User: The target is a LytTR family two-component transcriptional regulator: MNTPTVKAVTVGVVDDNPRDRQRIIDMLHHYQTEHPTQFTIREFEDGAALLDNYQPDYDVLFLDIQMDGIDGMRAAASIRKVDSSVILIFVTKTAQYATSGYAVQAQGYLLKPVSDFAFDTELTRSLKQLKRLERDSILVGSATAPRRVDVADILYIESRRHRLTVHTVDDAISFNGTLKDYEELLTDHSFYRSNSGYLVSLRHVIAVDKEDCIMSNGAPLKISRSRKKGLFEGLTHYLGGKVG

The starting design is a 73-residue minibinder: QRRIRFDLDSEDIIEHVEMFLEDFDAESAMRFIRLVLGDLGPDEEFYRAIRDALRRGDREEVLRLVREFLDSR

The predicted pose of the binder on its target:
């Protein structure tokens, strides 16, 4: 059985007050009990510790603004020199720093003492932003000339004999390969094998008639009779998994 | 919300509703019914009747309601 894995969200918590730091950690753990989200949490007692050998490995950083040494605003500025995508949430005792956060593209701020409601609201909004910024990609093409393609941009993959064509929103990439390998690779990305010759992205289906599914580029792709039930099941799951 | 256009005849719709009902998955059946019939404009009274029949496990009533709606167009 392939156990579905929720990608862990890597979170850094930076605060020189250990009680305040633990408060954030406790709220993160509580969030996990109420939501299908997993965190990998790393703690830092100051900005210098965070910046020491910093790698852009974090999805979200909670930064205290007022720390001894390097304050949170300076730490954020240093991070933005090498990491433009990490979500920054400031934790502060006063609202007077709120406008300074725009200079470092902070997602938001939390006023101490941090309430459960404020934390949940801000974290939920940040995780939605992270999902929009996250782009899964795969390598397509020959081993000697691979091309990285965002999964969200793949409309469908077509197979003829031993040639694959990956149709993207912009162009098409052809190479030797098997559709089965890509079906396995894309198992968790809402693709469905609608035909022995097609692997379609359910995200990009715009119409279904008796014989074809119509892709967002207008391509009509014949649905195998035996695969039609699975296509409808895939579409209802993909669309019904959203809260309207 | 993203919409998918379904150009299916009445018999195809009935067949697929029946398929979903065989597994006794009322939630999936309801989602499919809203998905394929949405553009045809059933009212909320229709959907309420479908939901009530699904809660009772009354497959024949679900199929009857869907067929009656399709025939009345």
């Amino acid at each position: 059985m392939n156990t579905p894995t929720v990608k862990a969200v890597t979170v850094g918590v930076v605060d020189d007050n250990p009680r305040d730091r633990q408060r954030i950690i406790d709220m993160l753990h509580h969030y996990q009990t109420e939501h299908p989200t997993q965190f990998t949490i790393r703690e830092f007692e100051d900005g210098a510790a965070l910046l020491d050998n910093y790698q852009p490995d974090y999805d979200v950083l909670f930064l205290d603004i007022q720390m001894d040494g390097i304050d949170g605003m300076r730490a954020a500025a240093s991070i933005r020199k090498v990491d433009s995508s990490v979500i920054l949430i400031f934790v502060t005792k006063t609202a007077q720093y709120a406008t300074s956060g725009y200079a470092v593209q902070a997602q938001g701020y939390l006023l101490k003492p941090v309430s459960d409601f404020a934390f949940d609201t801000e974290l939920t909004r940040s995780l939605k932003q992270l999902k929009r910024l996250e782009r899964d990609s795969i390598l397509v093409g020959s081993a000697t000339a691979p091309r990285r393609v965002d999964v969200a941009d793949i409309l469908y993959i077509e197979s003829r004999r031993h040639r694959l064509t990956v149709h993207t929103v912009d162009d098409a990439i052809s190479f030797n390969g098997t559709l089965k390998d890509y079906e396995e690779l894309l198992t968790d990305h809402s693709f469905y094998r609608s035909n022995s010759g097609y692997l379609v992205s359910l995200r990009h289906v715009i119409a279904v008639d008796k014989e074809d599914c119509i892709m967002s580029n207008g391509a009509p792709l014949k649905i195998s009779r035996s695969r039609k039930k699975g296509l409808f099941e895939g579409l209802t799951h993909y669309l019904g998994g959203k809260v309207g | 919300q993203r919409r998918i256009r379904f150009d299916l005849d009445s018999e195809d719709i009935i067949e697929h509703v029946e398929m979903f009902l065989e597994d006794f998955d009322a939630e999936s059946a309801m989602r499919f019914i809203r998905l394929v019939l949405g553009d045809l404009g059933p009212d909320e009274e229709f959907y309420r009747a479908i939901r009530d029949a699904l809660r009772r496990g009354d497959r024949e009533e679900v199929l009857r309601l869907v067929r009656e709606f399709l025939d009345s167009r």

How does it sit on the target?

Expert: Binder Arg5 to Asp7 form a strand that pairs with the target strand at Ile206 and Val208, while Ile4 nestles among nearby hydrophobic side chains. Binder Phe6, Leu8, His16, Phe20 and Phe32 surround Phe232 on a target helix. All structures and binding changes here are computed, not measured.

User: What does Asp7Asn do in the binder?

Expert: Asp7Asn is predicted to be beneficial and becomes the current lead. Asn7 keeps the backbone bond to target Val208, adds one to Lys210 and hydrogen-bonds to Asp209. A neutral amide probably suits that acidic neighbour better than another acid. Binder Asp12 also gains a salt bridge to target Lys228.

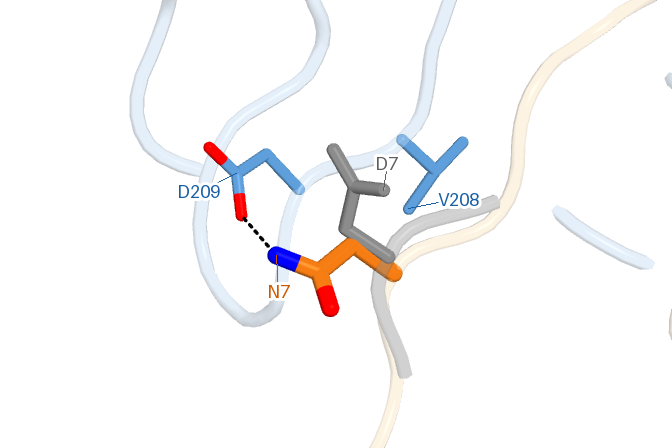
Asp7Asn beside target Val208 and Asp209, with the old side chain gray, the new one orange and target residues blue. Only one of the repeated predictions is pictured each time, with dashes for its possible hydrogen bonds; the description keeps to bonds found in a majority of the models.

User: And Gln1Ser + Phe20Tyr?

Expert: The pair is predicted to be severely damaging, leaving no reliable binding pose. Gln1 has no lasting target contact, whereas Phe20 lies against target Phe232 and Glu233. A hydroxyl may fit poorly there, but the two replacements are not separated.

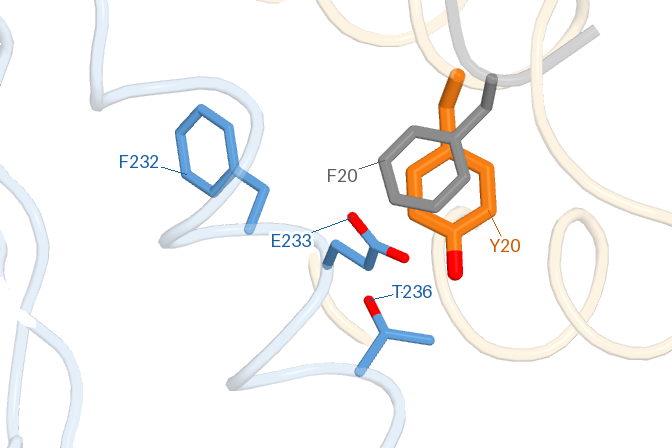
Phe20Tyr with target Phe232, Glu233 and Thr236.

User: How does Arg31Gly fare?

Expert: It outperforms the current lead in silico and is carried forward. Arg31 rests against target Gly240, while glycine only grazes Thr236. The contacts do not explain the gain.

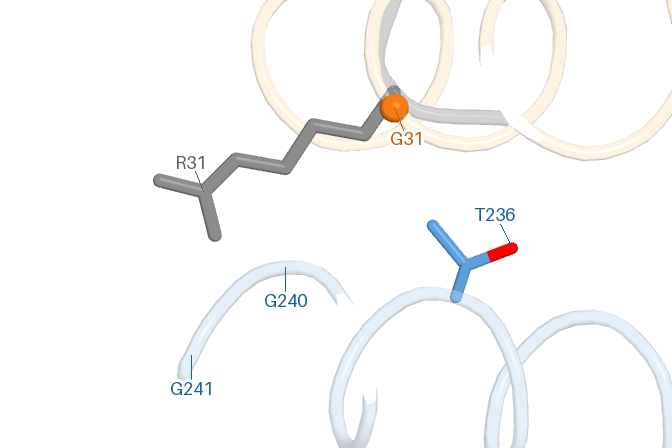
Arg31Gly near target Thr236, Gly240 and Gly241.

User: What about His16Phe?

Expert: The predicted effect is negative. Either ring touches target Lys228 and Phe232, but binder Asn7 loses its bonds to Asp209 and Lys210, and binder Asp12 switches its salt bridge from Lys228 to Lys210.

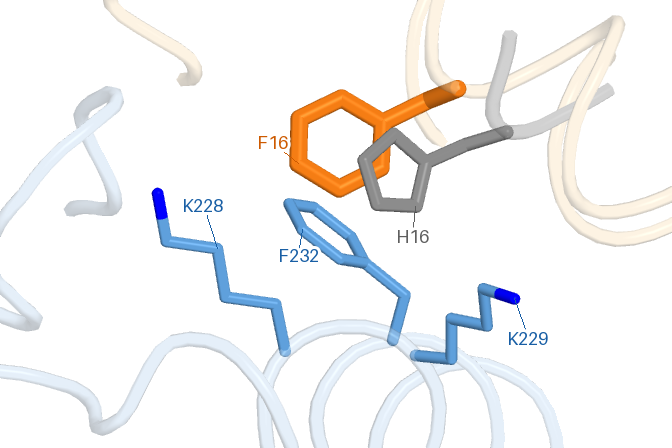
His16Phe with target Lys228, Lys229 and Phe232.

User: And Gln1Ser + His16Phe?

Expert: This variant underperforms in silico. Position 1 stays unengaged, and Phe16 meets target Phe232 but not Lys228. Binder Asn7 loses the same bonds and Asp12 its bridge, although binder Leu35 gains contact with target Leu239.

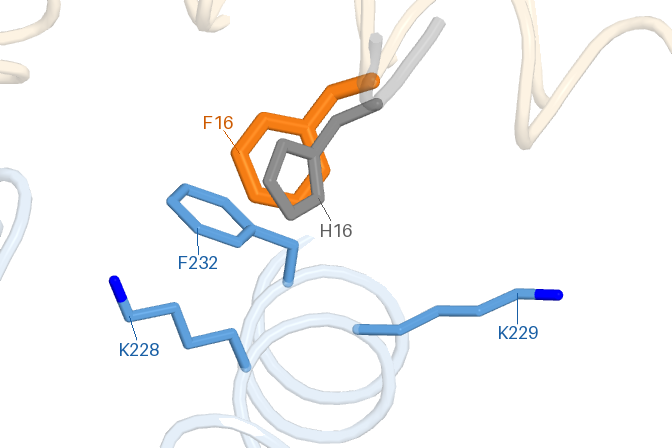
His16Phe in the paired variant, near target Lys228, Lys229 and Phe232.

User: What happens with Asp12Glu?

Expert: It is predicted to be neutral, so Asp12 stays. Aspartate bridges to target Lys228 but also sits near the negatively charged Glu211, while the longer glutamate merely brushes Lys228. Losing both an attraction and a repulsion may even out.

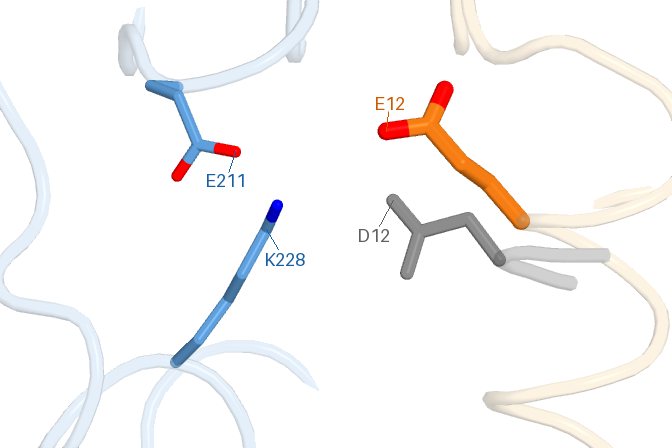
Asp12Glu with target Glu211 and Lys228.

User: How about Phe32Tyr?

Expert: Phe32Tyr is expected to reduce affinity. The ring, on the binder's second helix, still meets target Phe232, but binder Asp12 loses its bridge to Lys228 and binder Phe24 its contact with Lys229. The hydroxyl may unsettle this hydrophobic cluster.

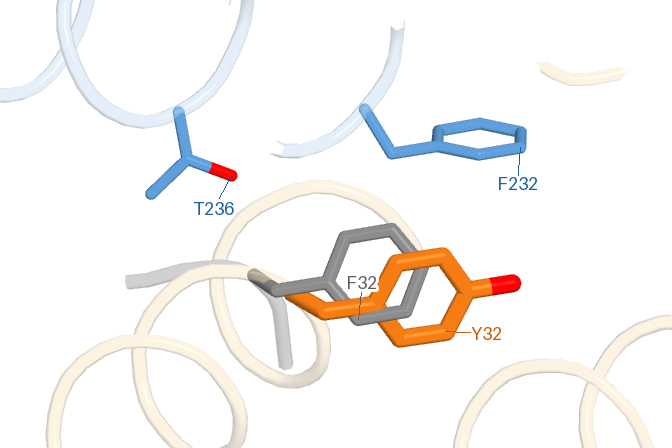
Phe32Tyr beside target Phe232 and Thr236.

User: What does Arg2Asn do?

Expert: It is predicted to be strongly deleterious. From the binder's opening loop, Arg2 hydrogen-bonds to the backbone of target Leu202, Arg203 and Val205. Asparagine, presumably too short to reach, makes no persistent contact.

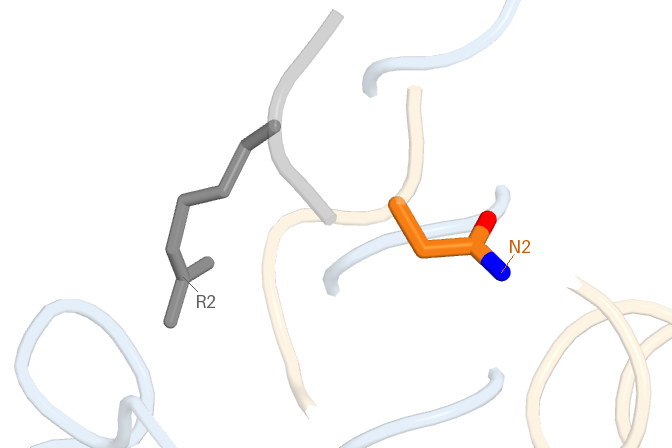
Arg2Asn, with the old binder laid onto the new pose and no target residue close enough to draw.

User: And Arg3Asn?

Expert: Its predicted effect is strongly negative. Either residue only skims target Ile206. Binder His16 loses contact with target Lys228 and binder Phe20 gains Thr236, but these shifts hardly explain so large a drop.

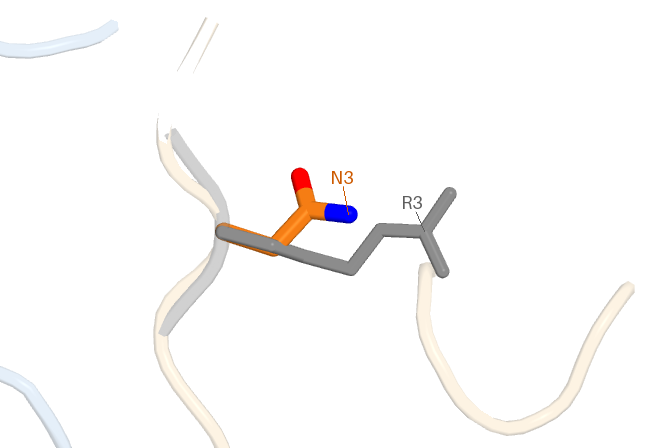
Arg3Asn, with no target residue near enough to show.

User: What about Arg2Asn + Met19Ile?

Expert: The combination is predicted to be advantageous and becomes the current lead. Asn2 again gives up arginine's bonds, while Ile19, on the first helix, touches target Lys229 as methionine does. Since Arg2Asn alone fares badly, Met19Ile appears responsible in this pairing, though the contacts do not show why.

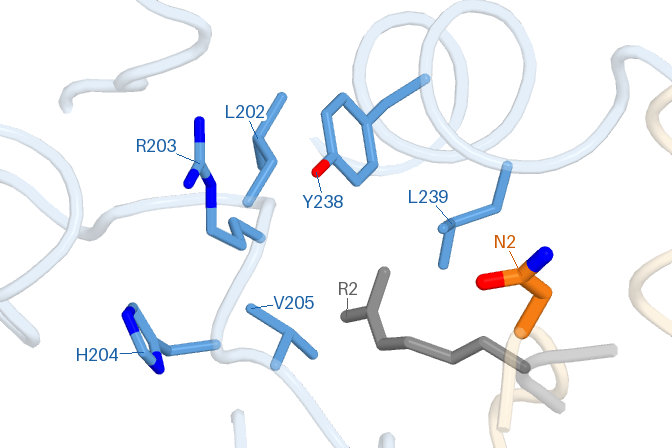
Arg2Asn with target Leu202, Arg203, His204, Val205, Tyr238 and Leu239.

User: How does His16Phe + Glu60Ala compare?

Expert: It underperforms the current lead by a wide margin in silico. Phe16 keeps histidine's contacts with target Lys228 and Phe232, and position 60 has no stable target contact either way. Binder Asn7 loses its backbone bond to target Lys210.

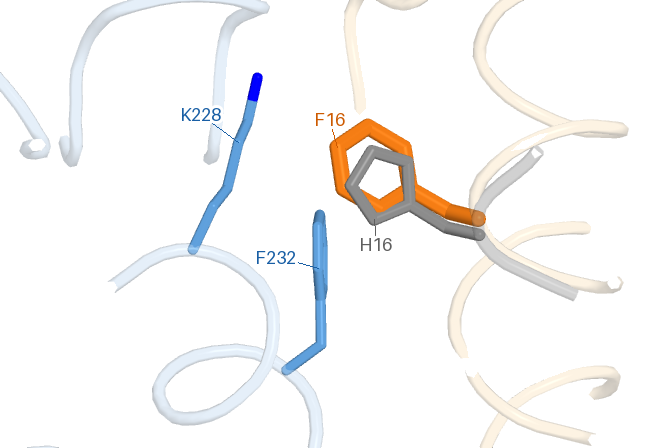
His16Phe near target Lys228 and Phe232, with the old binder laid onto the new pose.

User: And His16Phe + Arg48Ala?

Expert: This pair is predicted to be highly damaging. Position 16 keeps its partners, and neither residue at 48 engages the target. Binder Phe24 leaves target Lys229, and binder Asp23 comes near target Glu233, a possible repulsion.

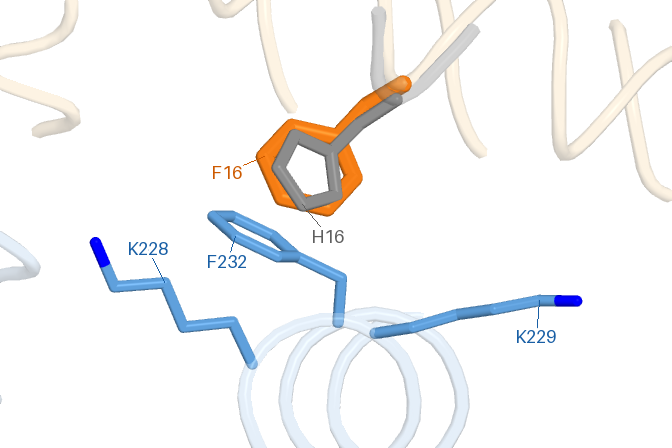
His16Phe alongside target Lys228, Lys229 and Phe232.

User: What about His16Phe alone on this lead?

Expert: It is expected to reduce affinity sharply, so the alanines are not needed to account for those losses. The ring still meets target Lys228 and Phe232, while target Lys210 loses its bond to binder Asn7 and bridges to binder Asp12. Because the knock-on changes differ among the Phe16 variants, the common cause may be that polar histidine better suits this lysine-lined spot.

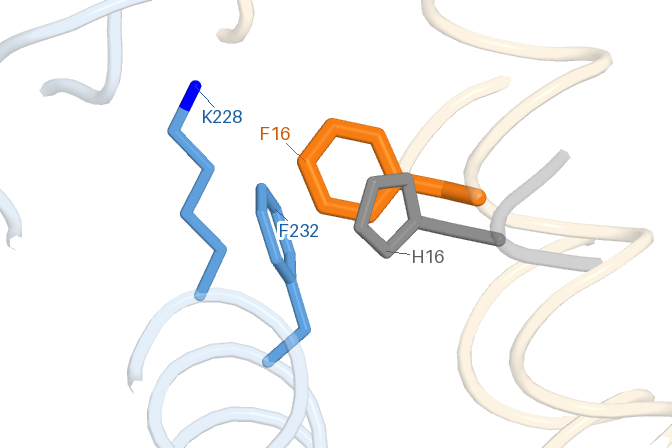
His16Phe with target Lys228 and Phe232.

User: What does Asp23Asn do?

Expert: It is predicted to be very deleterious. Asp23, on the binder's first helix, forms a salt bridge with target Lys229, and asparagine holds no steady contact. The two are similar in size, so the charge probably matters.

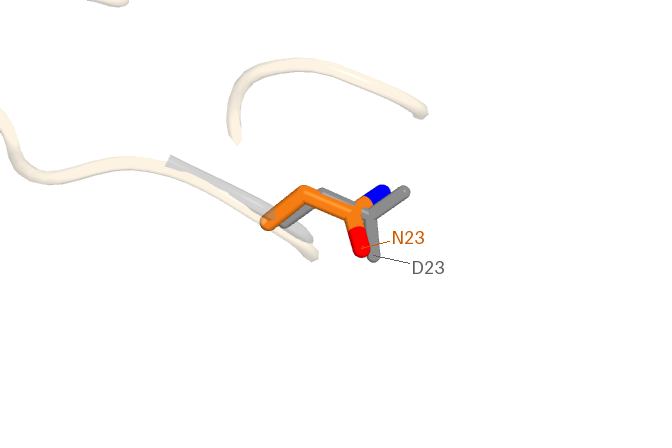
Asp23Asn, with the old binder laid onto the new pose and no target residue within drawing range.

User: And Asp23Val?

Expert: The predicted effect is strongly negative, and the binder cannot be placed with confidence. Valine cannot bridge to target Lys229 either, which supports a need for negative charge here.

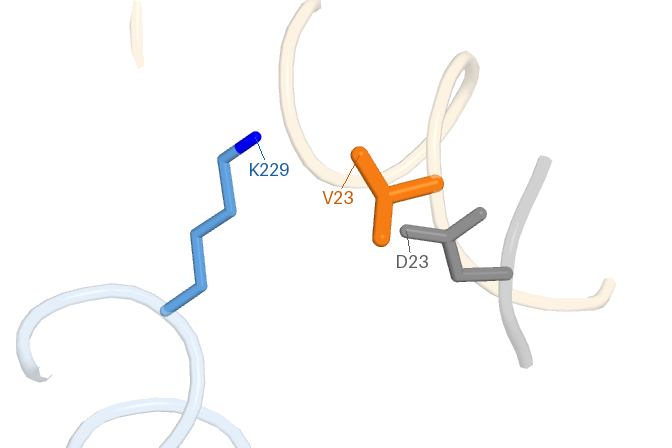
Asp23Val beside target Lys229.

User: How does Phe32His fare?

Expert: It underperforms badly in silico, with no dependable bound arrangement. Histidine is smaller and more polar than the phenylalanine that meets target Phe232. Together with Phe32Tyr, this suggests the position favors a nonpolar ring.

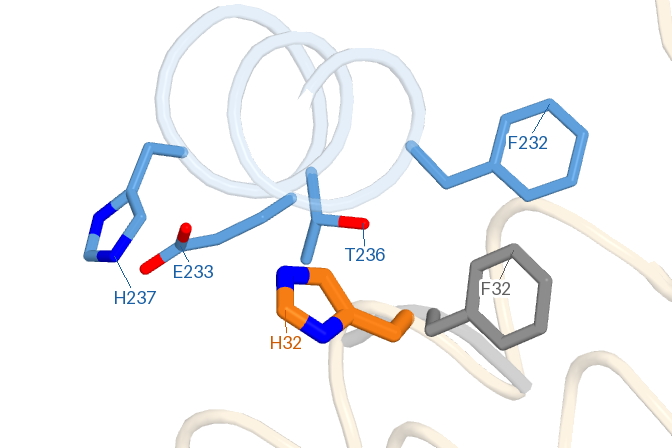
Phe32His laid onto the earlier design's pose, with target Phe232, Glu233, Thr236 and His237.

User: What about Phe24Leu + Glu27Lys?

Expert: This variant is expected to reduce affinity greatly. Phe24, in a binder loop, spans target Lys229 and Glu233, whereas leucine reaches only Glu233. Position 27 has no lasting target contact before or after. Lost packing is a plausible cause, but the charge reversal could contribute.

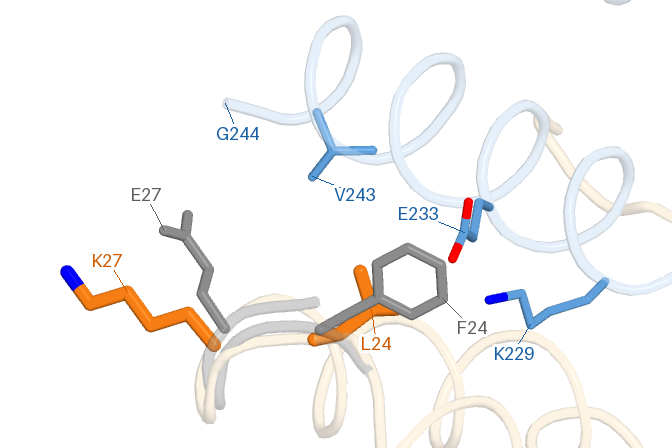
Phe24Leu + Glu27Lys with target Lys229, Glu233, Val243 and Gly244.

User: Which design is best overall?

Expert: The one carrying Arg2Asn + Asp7Asn + Met19Ile + Arg31Gly, which far outperforms the start in silico and has a confidently predicted interface.

Its sequence is: QNRIRFNLDSEDIIEHVEIFLEDFDAESAMGFIRLVLGDLGPDEEFYRAIRDALRRGDREEVLRLVREFLDSR

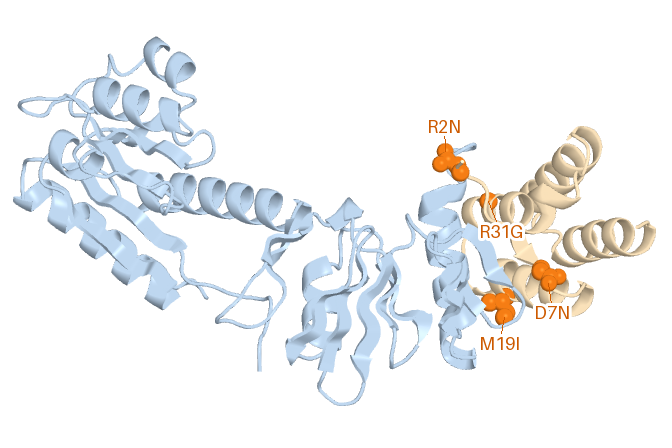
The final complex, with the target pale blue, the binder pale orange and side chains that differ from the start as orange spheres.

User: What does this target want from a binder?

Expert: The predictions favor a binder strand paired along target Ile206 to Lys210, with a neutral amide at binder position 7 beside target Asp209. They also favor a hydrophobic cluster around target Phe232, supplied by binder Phe6, Leu8, Phe20 and Phe32, with Ile4 covering the adjoining patch. Of these, only Phe32 is varied alone.

Along the target's lysines, they favor binder His16 by Lys228, a negative Asp23 facing Lys229 and probably a large ring at position 24. Glycine at 31 and isoleucine at 19, the latter seen only with Asn2, are preferred for unclear reasons.

The predictions argue against phenylalanine at 16, polar rings at 32 and possibly 20, uncharged residues at 23, and asparagine at 3. Asparagine at 2 is also disfavored unless Ile19 accompanies it.